# Reading an Interface: A Minibinder on a Sulfur Carrier Protein

The target is the sulfur carrier subunit of molybdopterin synthase from Actinomycetes, a small protein that delivers sulfur for building the molybdenum cofactor.

Target sequence: MRITLVIPQMLRSTADGAGRLRLSLEDRATLRQLLDELAISHPALERRLRDETRTLRRYVNFYVDGTECRALDGAATTLSDGAEVRIVPSVAGG

The binder is a minibinder of 90 residues, built from helices.

Starting design: GLSEEERKEVKDYIQQFPILELFYKGGEEESDDFANKMMDDIANIPSKAIKLAMLDEMEKKAKEYAKDPKYKAVAEELLQMIAEAKKELQ

A model of the two together, with the target as the first chain:
Amino acid sequence: MRITLVIPQMLRSTADGAGRLRLSLEDRATLRQLLDELAISHPALERRLRDETRTLRRYVNFYVDGTECRALDGAATTLSDGAEVRIVPSVAGG
Amino acid sequence: GLSEEERKEVKDYIQQFPILELFYKGGEEESDDFANKMMDDIANIPSKAIKLAMLDEMEKKAKEYAKDPKYKAVAEELLQMIAEAKKELQ
Repeated sequence: MRITLVIPQMLRSTADGAGRLRLSLEDRATLRQLLDELAISHPALERRLRDETRTLRRYVNFYVDGTECRALDGAATTLSDGAEVRIVPSVAGG
Repeated sequence: GLSEEERKEVKDYIQQFPILELFYKGGEEESDDFANKMMDDIANIPSKAIKLAMLDEMEKKAKEYAKDPKYKAVAEELLQMIAEAKKELQ
């Protein structure tokens, strides 16, 4: 299963300047499993996305095919083949 | 709004961070720690008025840095994030 991870400008320095990463995951992989793979391949980027307990940082939103993951199953959201996961920093929450 | 004391506290807080450089130097441990701390602190502010003032100060800094080609792409994205956040806080 192939996933495209879209990286905002503010985080590209943690991914060697990449704006997009292509990730290969097991079928029915979740957002959490994507981030676990990222912790191996791009640890500096992963540290900006999850805290030390592997919890999603409050100021980082993940959009799975245009839907923010907290409106889905959060980190447990199942990804589809060819899905786009977009990382969007935000401080609006309260 | 905010009192003058509250505005000064916001300005002083934002001025302690080299905001644009922290994102430009991603992958360096100290810069990553400061960036995560700054973003966590701002996201956890309960007062909409204080949060809007923080965003105004961040906007001023981002506009200044947007004139520098080194920071332009990051600064413009930060400005977009700020605009979205202000829209949601209405």

The target offers three kinds of surface here: a loop around Met10, a basic patch of Arg47, Arg48, Arg57 and Arg58 with Tyr59 beside it, and a C-terminal tail from Pro89 to Gly93. In the starting design, helix 3 of the binder lies at the arginines. Its Asp32 pairs with the target's Arg47 and Arg48, its Asp40 pairs with Arg57, and its Met39 rests on Tyr59 and Val91. Helix 5 covers the Met10 loop and the tail, chiefly through Glu77 and Met81. Leu22, Phe23 and Gly26, in helix 2 and the loop after it, bond through their backbones to Arg48 and Ser13.

Every structure here is a model and every effect on binding an estimate from it; none has been tested by experiment. Each variant is compared with the template, the best design so far.

## 1. Positions 24, 34 and 36

This variant combines three replacements in the binder: tyrosine 24 to threonine, phenylalanine 34 to leucine and asparagine 36 to valine. The predicted effect is positive, and all three enter the template. Position 24 only grazes the target's Ser13 before and after, and position 34 has no lasting contact either way. In helix 3, Asn36 touches Arg57 and hydrogen-bonds to Tyr59; Val36 gives up that bond and lies against Arg48 and Arg57. Nearby, Asp33 gains a salt bridge with Arg47. The three changes came together, so none can take the credit alone.

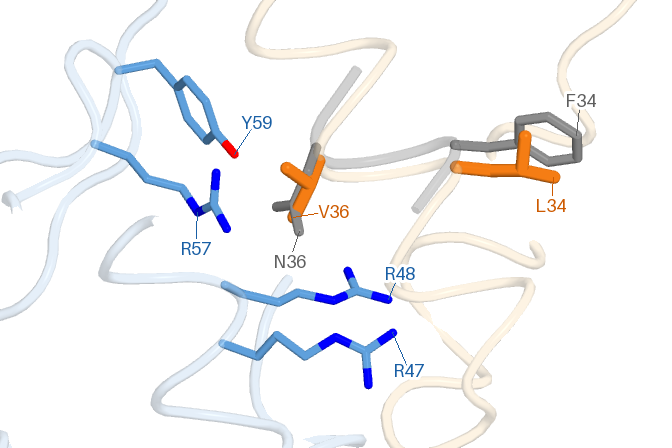
Asparagine 36 to valine and phenylalanine 34 to leucine beside the target's Arg47, Arg48, Arg57 and Tyr59, with old side chains gray, new ones orange and target residues blue. In every panel, a dashed line is a polar contact in that particular model; only those that persist from model to model count as bonds in the text.

## 2. Position 43

One replacement is made, alanine 43 to valine in helix 3. The predicted effect is positive and large, and Val43 joins the template. Ala43 touches the target's Tyr59 and has a backbone hydrogen bond to Arg58. Val43 loses that bond but reaches Arg58, Tyr59 and Val91. A likely reason is size: the larger apolar side chain covers more of the surface between the basic patch and the tail.

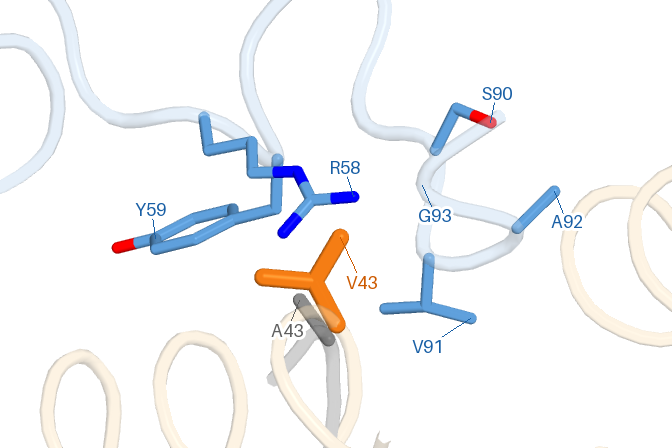
Alanine 43 to valine, facing the target's Arg58, Tyr59, Ser90, Val91, Ala92 and Gly93.

## 3. Position 36

Here valine 36 is exchanged for aspartate. The predicted effect is negative and large, so Val36 stays. In the template it lies against the target's Arg48 and Arg57. An acid beside two arginines might look attractive on charge alone, yet the model finds no binding arrangement it can trust. Without one, there are no contacts from which to explain the failure.

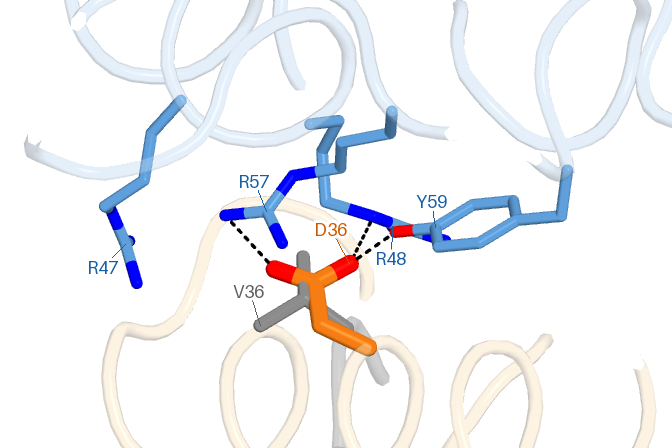
Valine 36 to aspartate, near the target's Arg47, Arg48, Arg57 and Tyr59.

## 4. Position 77

The replacement is glutamate 77 to glutamine, in helix 5. The predicted effect is negative, and the template keeps Glu77. Both side chains touch the target's Pro8, Gln9 and Met10 and hydrogen-bond to the backbone of Gln9 and Met10. The only contact lost is that of the neighboring Val74 with Gln9. Since the two residues are so alike in size, the missing negative charge may be what matters.

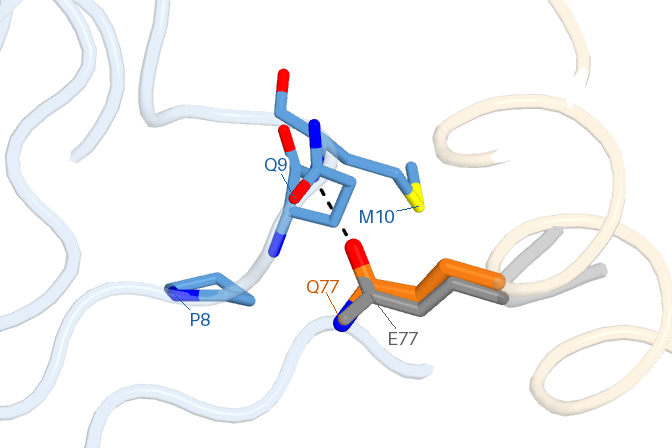
Glutamate 77 to glutamine, against the target's Pro8, Gln9 and Met10.

## 5. Position 32

In this variant aspartate 32, in helix 3, becomes leucine. A large negative effect is predicted, and Asp32 remains. It forms a salt bridge with the target's Arg48, whereas Leu32 can only lie against that arginine. The whole binder shifts: Asp33 takes over the pairing with Arg48, while Leu22, Phe23 and Gly26 lose their contacts with Arg48, Met10 and Ser13. The loss of a charge facing a basic surface probably contributes.

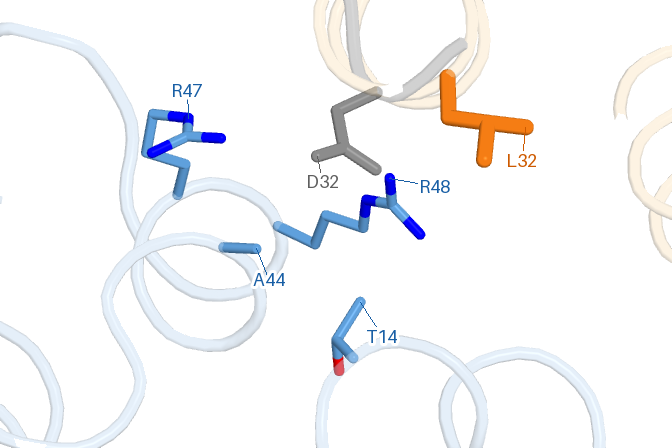
Aspartate 32 to leucine, near the target's Thr14, Ala44, Arg47 and Arg48.

## 6. Position 26

Glycine 26, in the loop after helix 2, is replaced by serine. The predicted effect is negative, and strongly so; Gly26 is retained. Its backbone hydrogen bond to the target's Ser13 survives, and the serine side chain even adds another to the same residue. Asp33, however, loses its salt bridge with Arg47. These contacts hardly account for so large an effect, though a tight spot with no room for a side chain is one possibility.

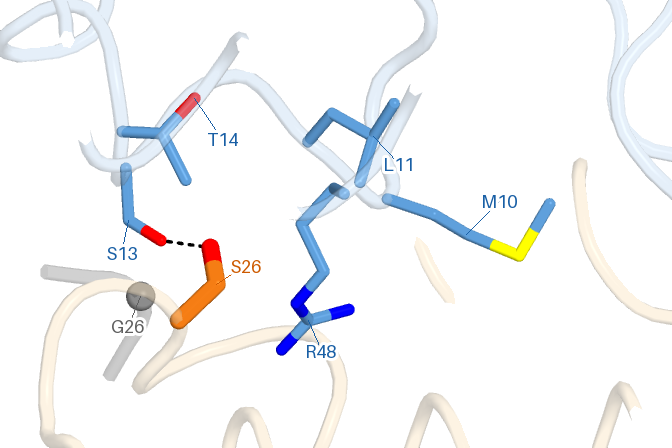
Glycine 26 to serine, near the target's Met10, Leu11, Ser13, Thr14 and Arg48.

## 7. Positions 36, 40 and 50

Three replacements are made together: valine 36 to asparagine, aspartate 40 to glutamate and isoleucine 50 to tyrosine. The predicted effect is negative, and none is kept. Asn36 gains hydrogen bonds to Tyr59 and to the backbone of Arg47 on the target, while still touching Arg48 and Arg57. Glu40 rests on Tyr59 as Asp40 did, and position 50, in helix 4, has no steady contact in either design. The salt bridge to Arg47 passes from Asp33 to Asp32. On contacts alone the variant looks no poorer, so the result is unexplained.

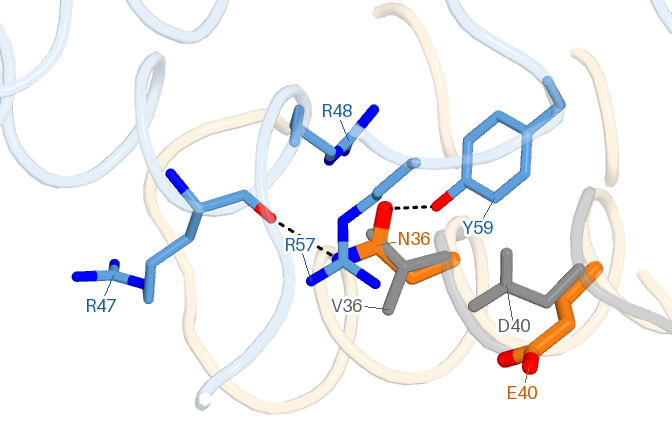
Valine 36 to asparagine and aspartate 40 to glutamate, near the target's Arg47, Arg48, Arg57 and Tyr59.

## 8. Position 35

The replacement is alanine 35 to phenylalanine, in helix 3. Its predicted effect is positive, and Phe35 becomes part of the template. Ala35 merely grazes the target's Arg48; Phe35 spreads over Leu11, Arg48 and Tyr59. Ser31 also gains a hydrogen bond to Arg48, and Phe23 a backbone one to Ser13, although Leu78 and Ala85 loosen their contacts. The gain plausibly comes from a large aromatic side chain filling space that alanine leaves open.

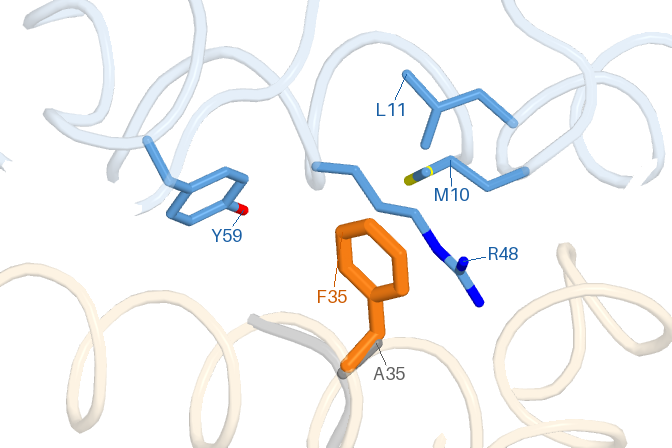
Alanine 35 to phenylalanine, near the target's Met10, Leu11, Arg48 and Tyr59.

## 9. Positions 40, 85 and 89

This variant carries aspartate 40 to valine, alanine 85 to glutamate and leucine 89 to phenylalanine. The predicted effect is negative and large, and the template is unchanged. Val40 still touches the target's Tyr59 but cannot form Asp40's salt bridge with Arg57. In helix 5, Glu85 gains hydrogen bonds to the backbone of Val91 and Ala92, while Phe89 loses Leu89's contact with Ala92. Lys51 also drops its bond to the tail. The blame cannot be divided among the three.

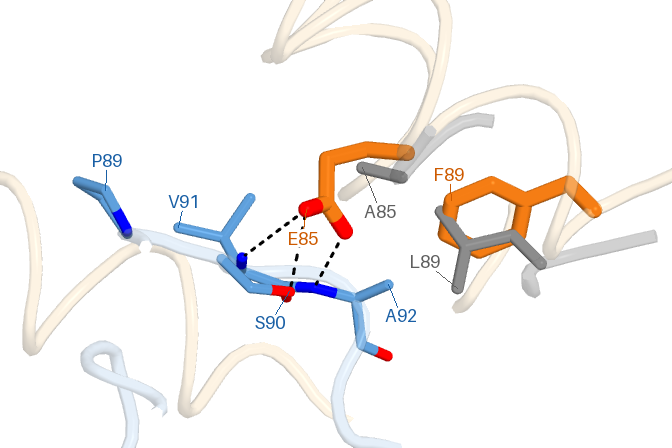
Alanine 85 to glutamate and leucine 89 to phenylalanine, along the target's Pro89, Ser90, Val91 and Ala92.

## 10. Position 81

Methionine 81, in helix 5, becomes phenylalanine. The predicted effect is negative, so Met81 stays. Both side chains touch the target's Met10, Pro89, Ser90 and Val91. The difference appears next door, where Val74 leaves Met10 and Glu77 loses both its contact with Pro8 and its hydrogen bond to the backbone of Met10. The bulky ring may disturb these neighbors.

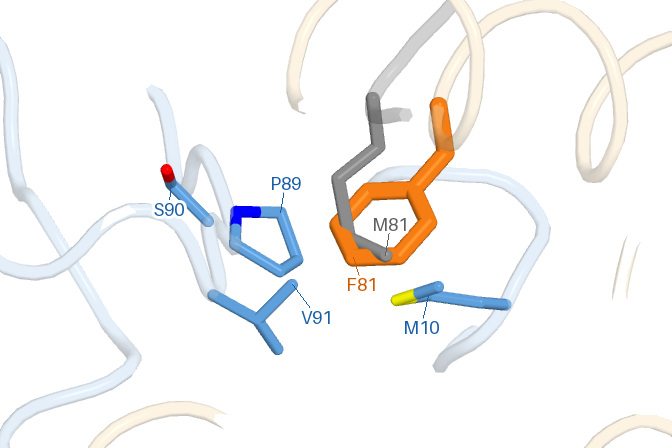
Methionine 81 to phenylalanine, among the target's Met10, Pro89, Ser90 and Val91.

## 11. Position 78

Leucine 78, also in helix 5, is changed to tyrosine. The predicted effect is negative and large, and Leu78 is kept. It only brushes the target's Met10, and Tyr78 has no steady contact at all. Yet the binder moves as a whole: Leu22 and Phe23 lose their hold on Arg48, Met10 and Ser13, while Glu29 finds Arg47. Tyrosine's greater size could be what forces the shift.

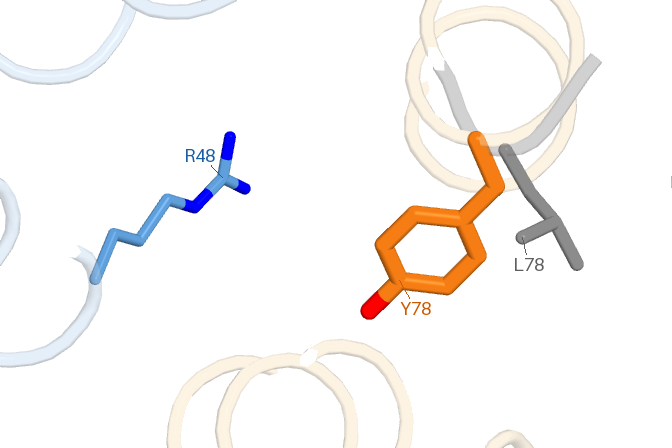
Leucine 78 to tyrosine, with the old binder laid onto the new pose and the target's Arg48 shown.

## 12. Positions 22, 25 and 39

The replacements are leucine 22 to methionine, lysine 25 to arginine and methionine 39 to glutamate. Together they have a large negative predicted effect, and none is carried forward. In the template, Leu22 bonds through its backbone to the target's Arg48, Lys25 lightly touches Ser13 and Arg48, and Met39 rests on Tyr59 and Val91. The variant yields no pose worth trusting, so neither the cause nor the responsible replacement can be read from contacts.

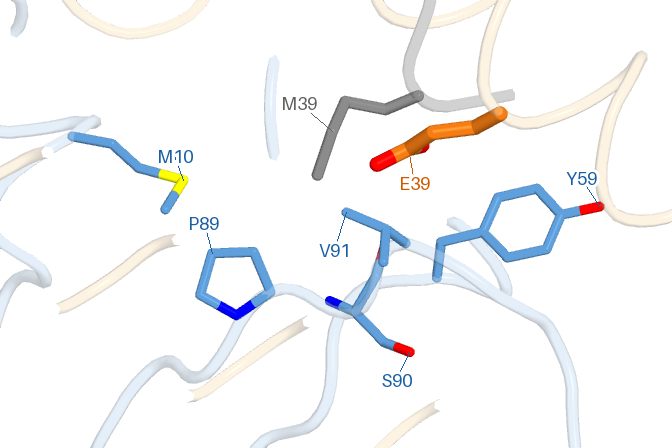
Methionine 39 to glutamate, near the target's Met10, Tyr59, Pro89, Ser90 and Val91.

## 13. Positions 23, 40 and 43

Phenylalanine 23 to methionine, aspartate 40 to leucine and valine 43 to tyrosine are combined. The predicted effect is negative, and the template stands. Met23 keeps every contact of Phe23. Leu40 touches the target's Tyr59 but loses the salt bridge with Arg57. Tyr43 extends Val43's contacts to Gly93 and Gly94, while Ser31 and Asn44 lose hydrogen bonds to Arg48 and Arg58. More surface is touched, but not to advantage, and the three effects cannot be separated.

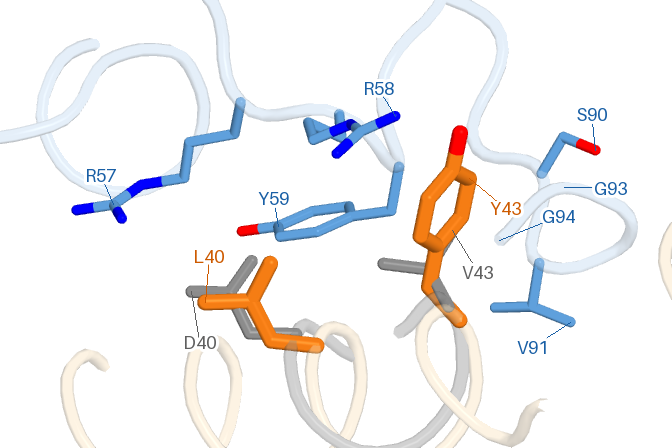
Valine 43 to tyrosine and aspartate 40 to leucine, near the target's Arg57, Arg58, Tyr59, Ser90, Val91, Gly93 and Gly94.

## 14. Position 33

Aspartate 33, in helix 3, is replaced by proline. The predicted effect is negative, and Asp33 remains. It pairs with the target's Arg47; Pro33 has no steady contact. Asp32 picks up a salt bridge with Arg47, apparently without making good the loss. One acid fewer against a basic patch is a reasonable explanation.

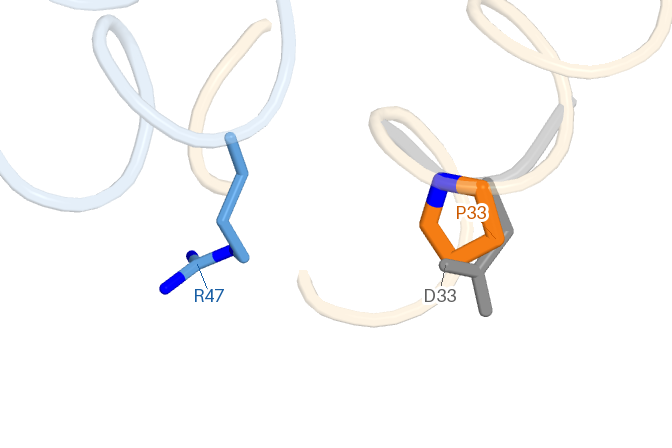
Aspartate 33 to proline, beside the target's Arg47.

## 15. Position 77

Now glutamate 77 is replaced by leucine. The predicted effect is negative, and Glu77 is retained. Leu77 keeps only the contact with the target's Gln9, losing Pro8, Met10 and both hydrogen bonds to the loop's backbone. Val74 also lets go of Gln9 and Met10. An apolar side chain cannot make those hydrogen bonds, which probably counts against it.

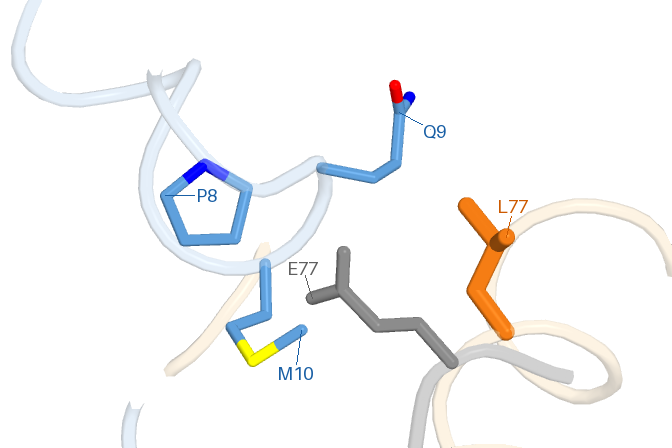
Glutamate 77 to leucine, against the target's Pro8, Gln9 and Met10.

## 16. Positions 36, 40 and 73

This variant joins valine 36 to isoleucine, aspartate 40 to isoleucine and alanine 73 to histidine. The predicted effect is negative, and nothing is carried forward. Ile36 adds contact with the target's Arg47 to that with Arg48 and Arg57. Ile40 retains Tyr59 but not the salt bridge with Arg57, and position 73, in helix 5, only skims Gln9 either way. Val74 and Glu77 lose contact with Met10. Which replacement does the harm remains open.

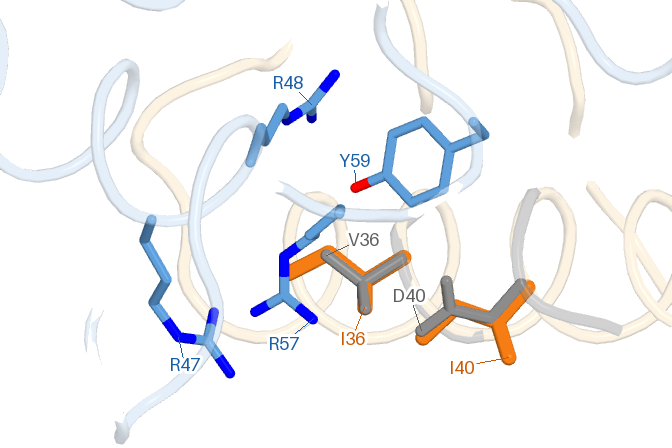
Valine 36 to isoleucine and aspartate 40 to isoleucine, near the target's Arg47, Arg48, Arg57 and Tyr59.

## 17. Position 77

The replacement is glutamate 77 to histidine. A large negative effect is predicted, and the template keeps its glutamate. Glu77 touches the target's Pro8, Gln9 and Met10 and bonds to the loop's backbone. With His77 the model settles on no reliable pose, so there are no new contacts to compare. Like glutamine and leucine, histidine lacks glutamate's negative charge, which may be part of the reason.

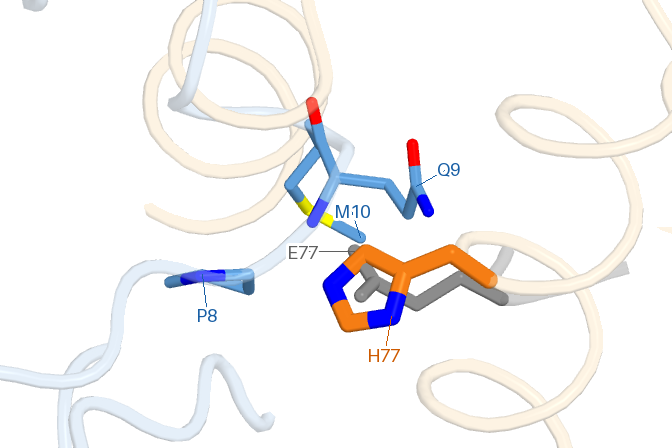
Glutamate 77 to histidine, with the variant laid onto the earlier pose beside the target's Pro8, Gln9 and Met10.

## 18. Positions 25, 31 and 39

Lysine 25 to tryptophan, serine 31 to glutamine and methionine 39 to leucine are made together. The predicted effect is negative and large, and the template is unchanged. Trp25 grazes the target's Ser13 and Arg48 just as Lys25 does. Gln31 loses Ser31's hydrogen bond to Arg48, and Leu39 keeps Tyr59 but not Val91. Phe23 also loses its backbone bond to Ser13. No single replacement can be held responsible.

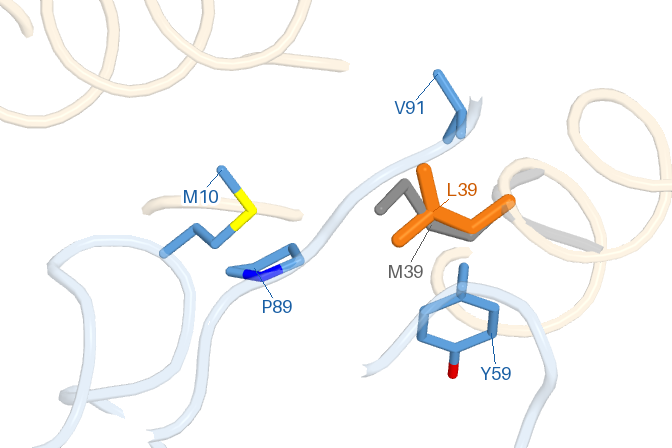
Methionine 39 to leucine, near the target's Met10, Tyr59, Pro89 and Val91.

## 19. Position 81

Methionine 81 is replaced by tryptophan. The predicted effect is negative, and Met81 stays. Trp81 holds on to the target's Met10 and Val91 but loses Pro89 and Ser90. Phe35 and Met39 turn to Met10, while Asp40 loses its salt bridge with Arg57 and Val74 its contacts with Gln9 and Met10. As with phenylalanine here, the aromatic bulk seems to suit the site less well than methionine.

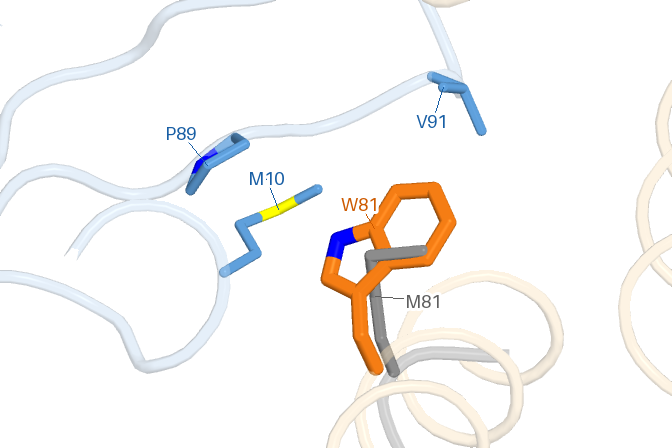
Methionine 81 to tryptophan, with the old binder laid onto the new pose near the target's Met10, Pro89 and Val91.

## The final design

The best design is the template set by variant 8. It differs from the starting design by Thr24, Leu34, Phe35, Val36 and Val43, and its predicted improvement over that design is large.

Final design: GLSEEERKEVKDYIQQFPILELFTKGGEEESDDLFVKMMDDIVNIPSKAIKLAMLDEMEKKAKEYAKDPKYKAVAEELLQMIAEAKKELQ

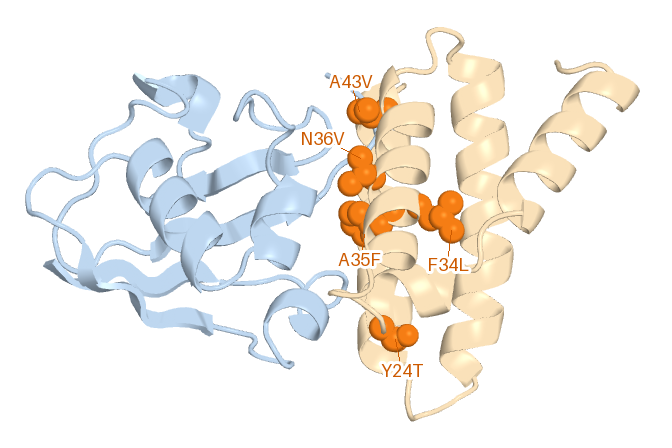
The whole final complex, with the target pale blue, the binder pale orange and the side chains that differ from the start as orange spheres.

## What this target wants from a binder

The predictions favor acids facing the basic patch, but only in certain places. Asp32 and Asp33 pair with the target's Arg48 and Arg47, and replacing either one alone is unfavorable. Asp40 pairs with Arg57; every variant that changes it does worse, though always alongside other replacements. An acid at position 36 fares badly, so charge alone is a poor guide.

Between those acids, the predictions favor apolar side chains of the right size. Phe35 over Leu11, Arg48 and Tyr59, and Val43 over Arg58, Tyr59 and Val91, are the two gains seen in isolation. Val36 is the best choice so far, but its own share of the first gain is unknown. Met39 also looks worth keeping, on evidence from combined changes only.

At the Met10 loop, position 77 calls for glutamate: glutamine, leucine and histidine each do worse alone. Position 81, between that loop and the tail, favors methionine over phenylalanine or tryptophan. The predictions also advise against adding a side chain at Gly26 or a tyrosine at position 78, even though Leu78 itself hardly meets the target.

The broader lesson is that more contacts do not guarantee a better prediction. Several variants keep or extend their contacts and still lose ground, so a replacement is best judged by what it does to the whole interface.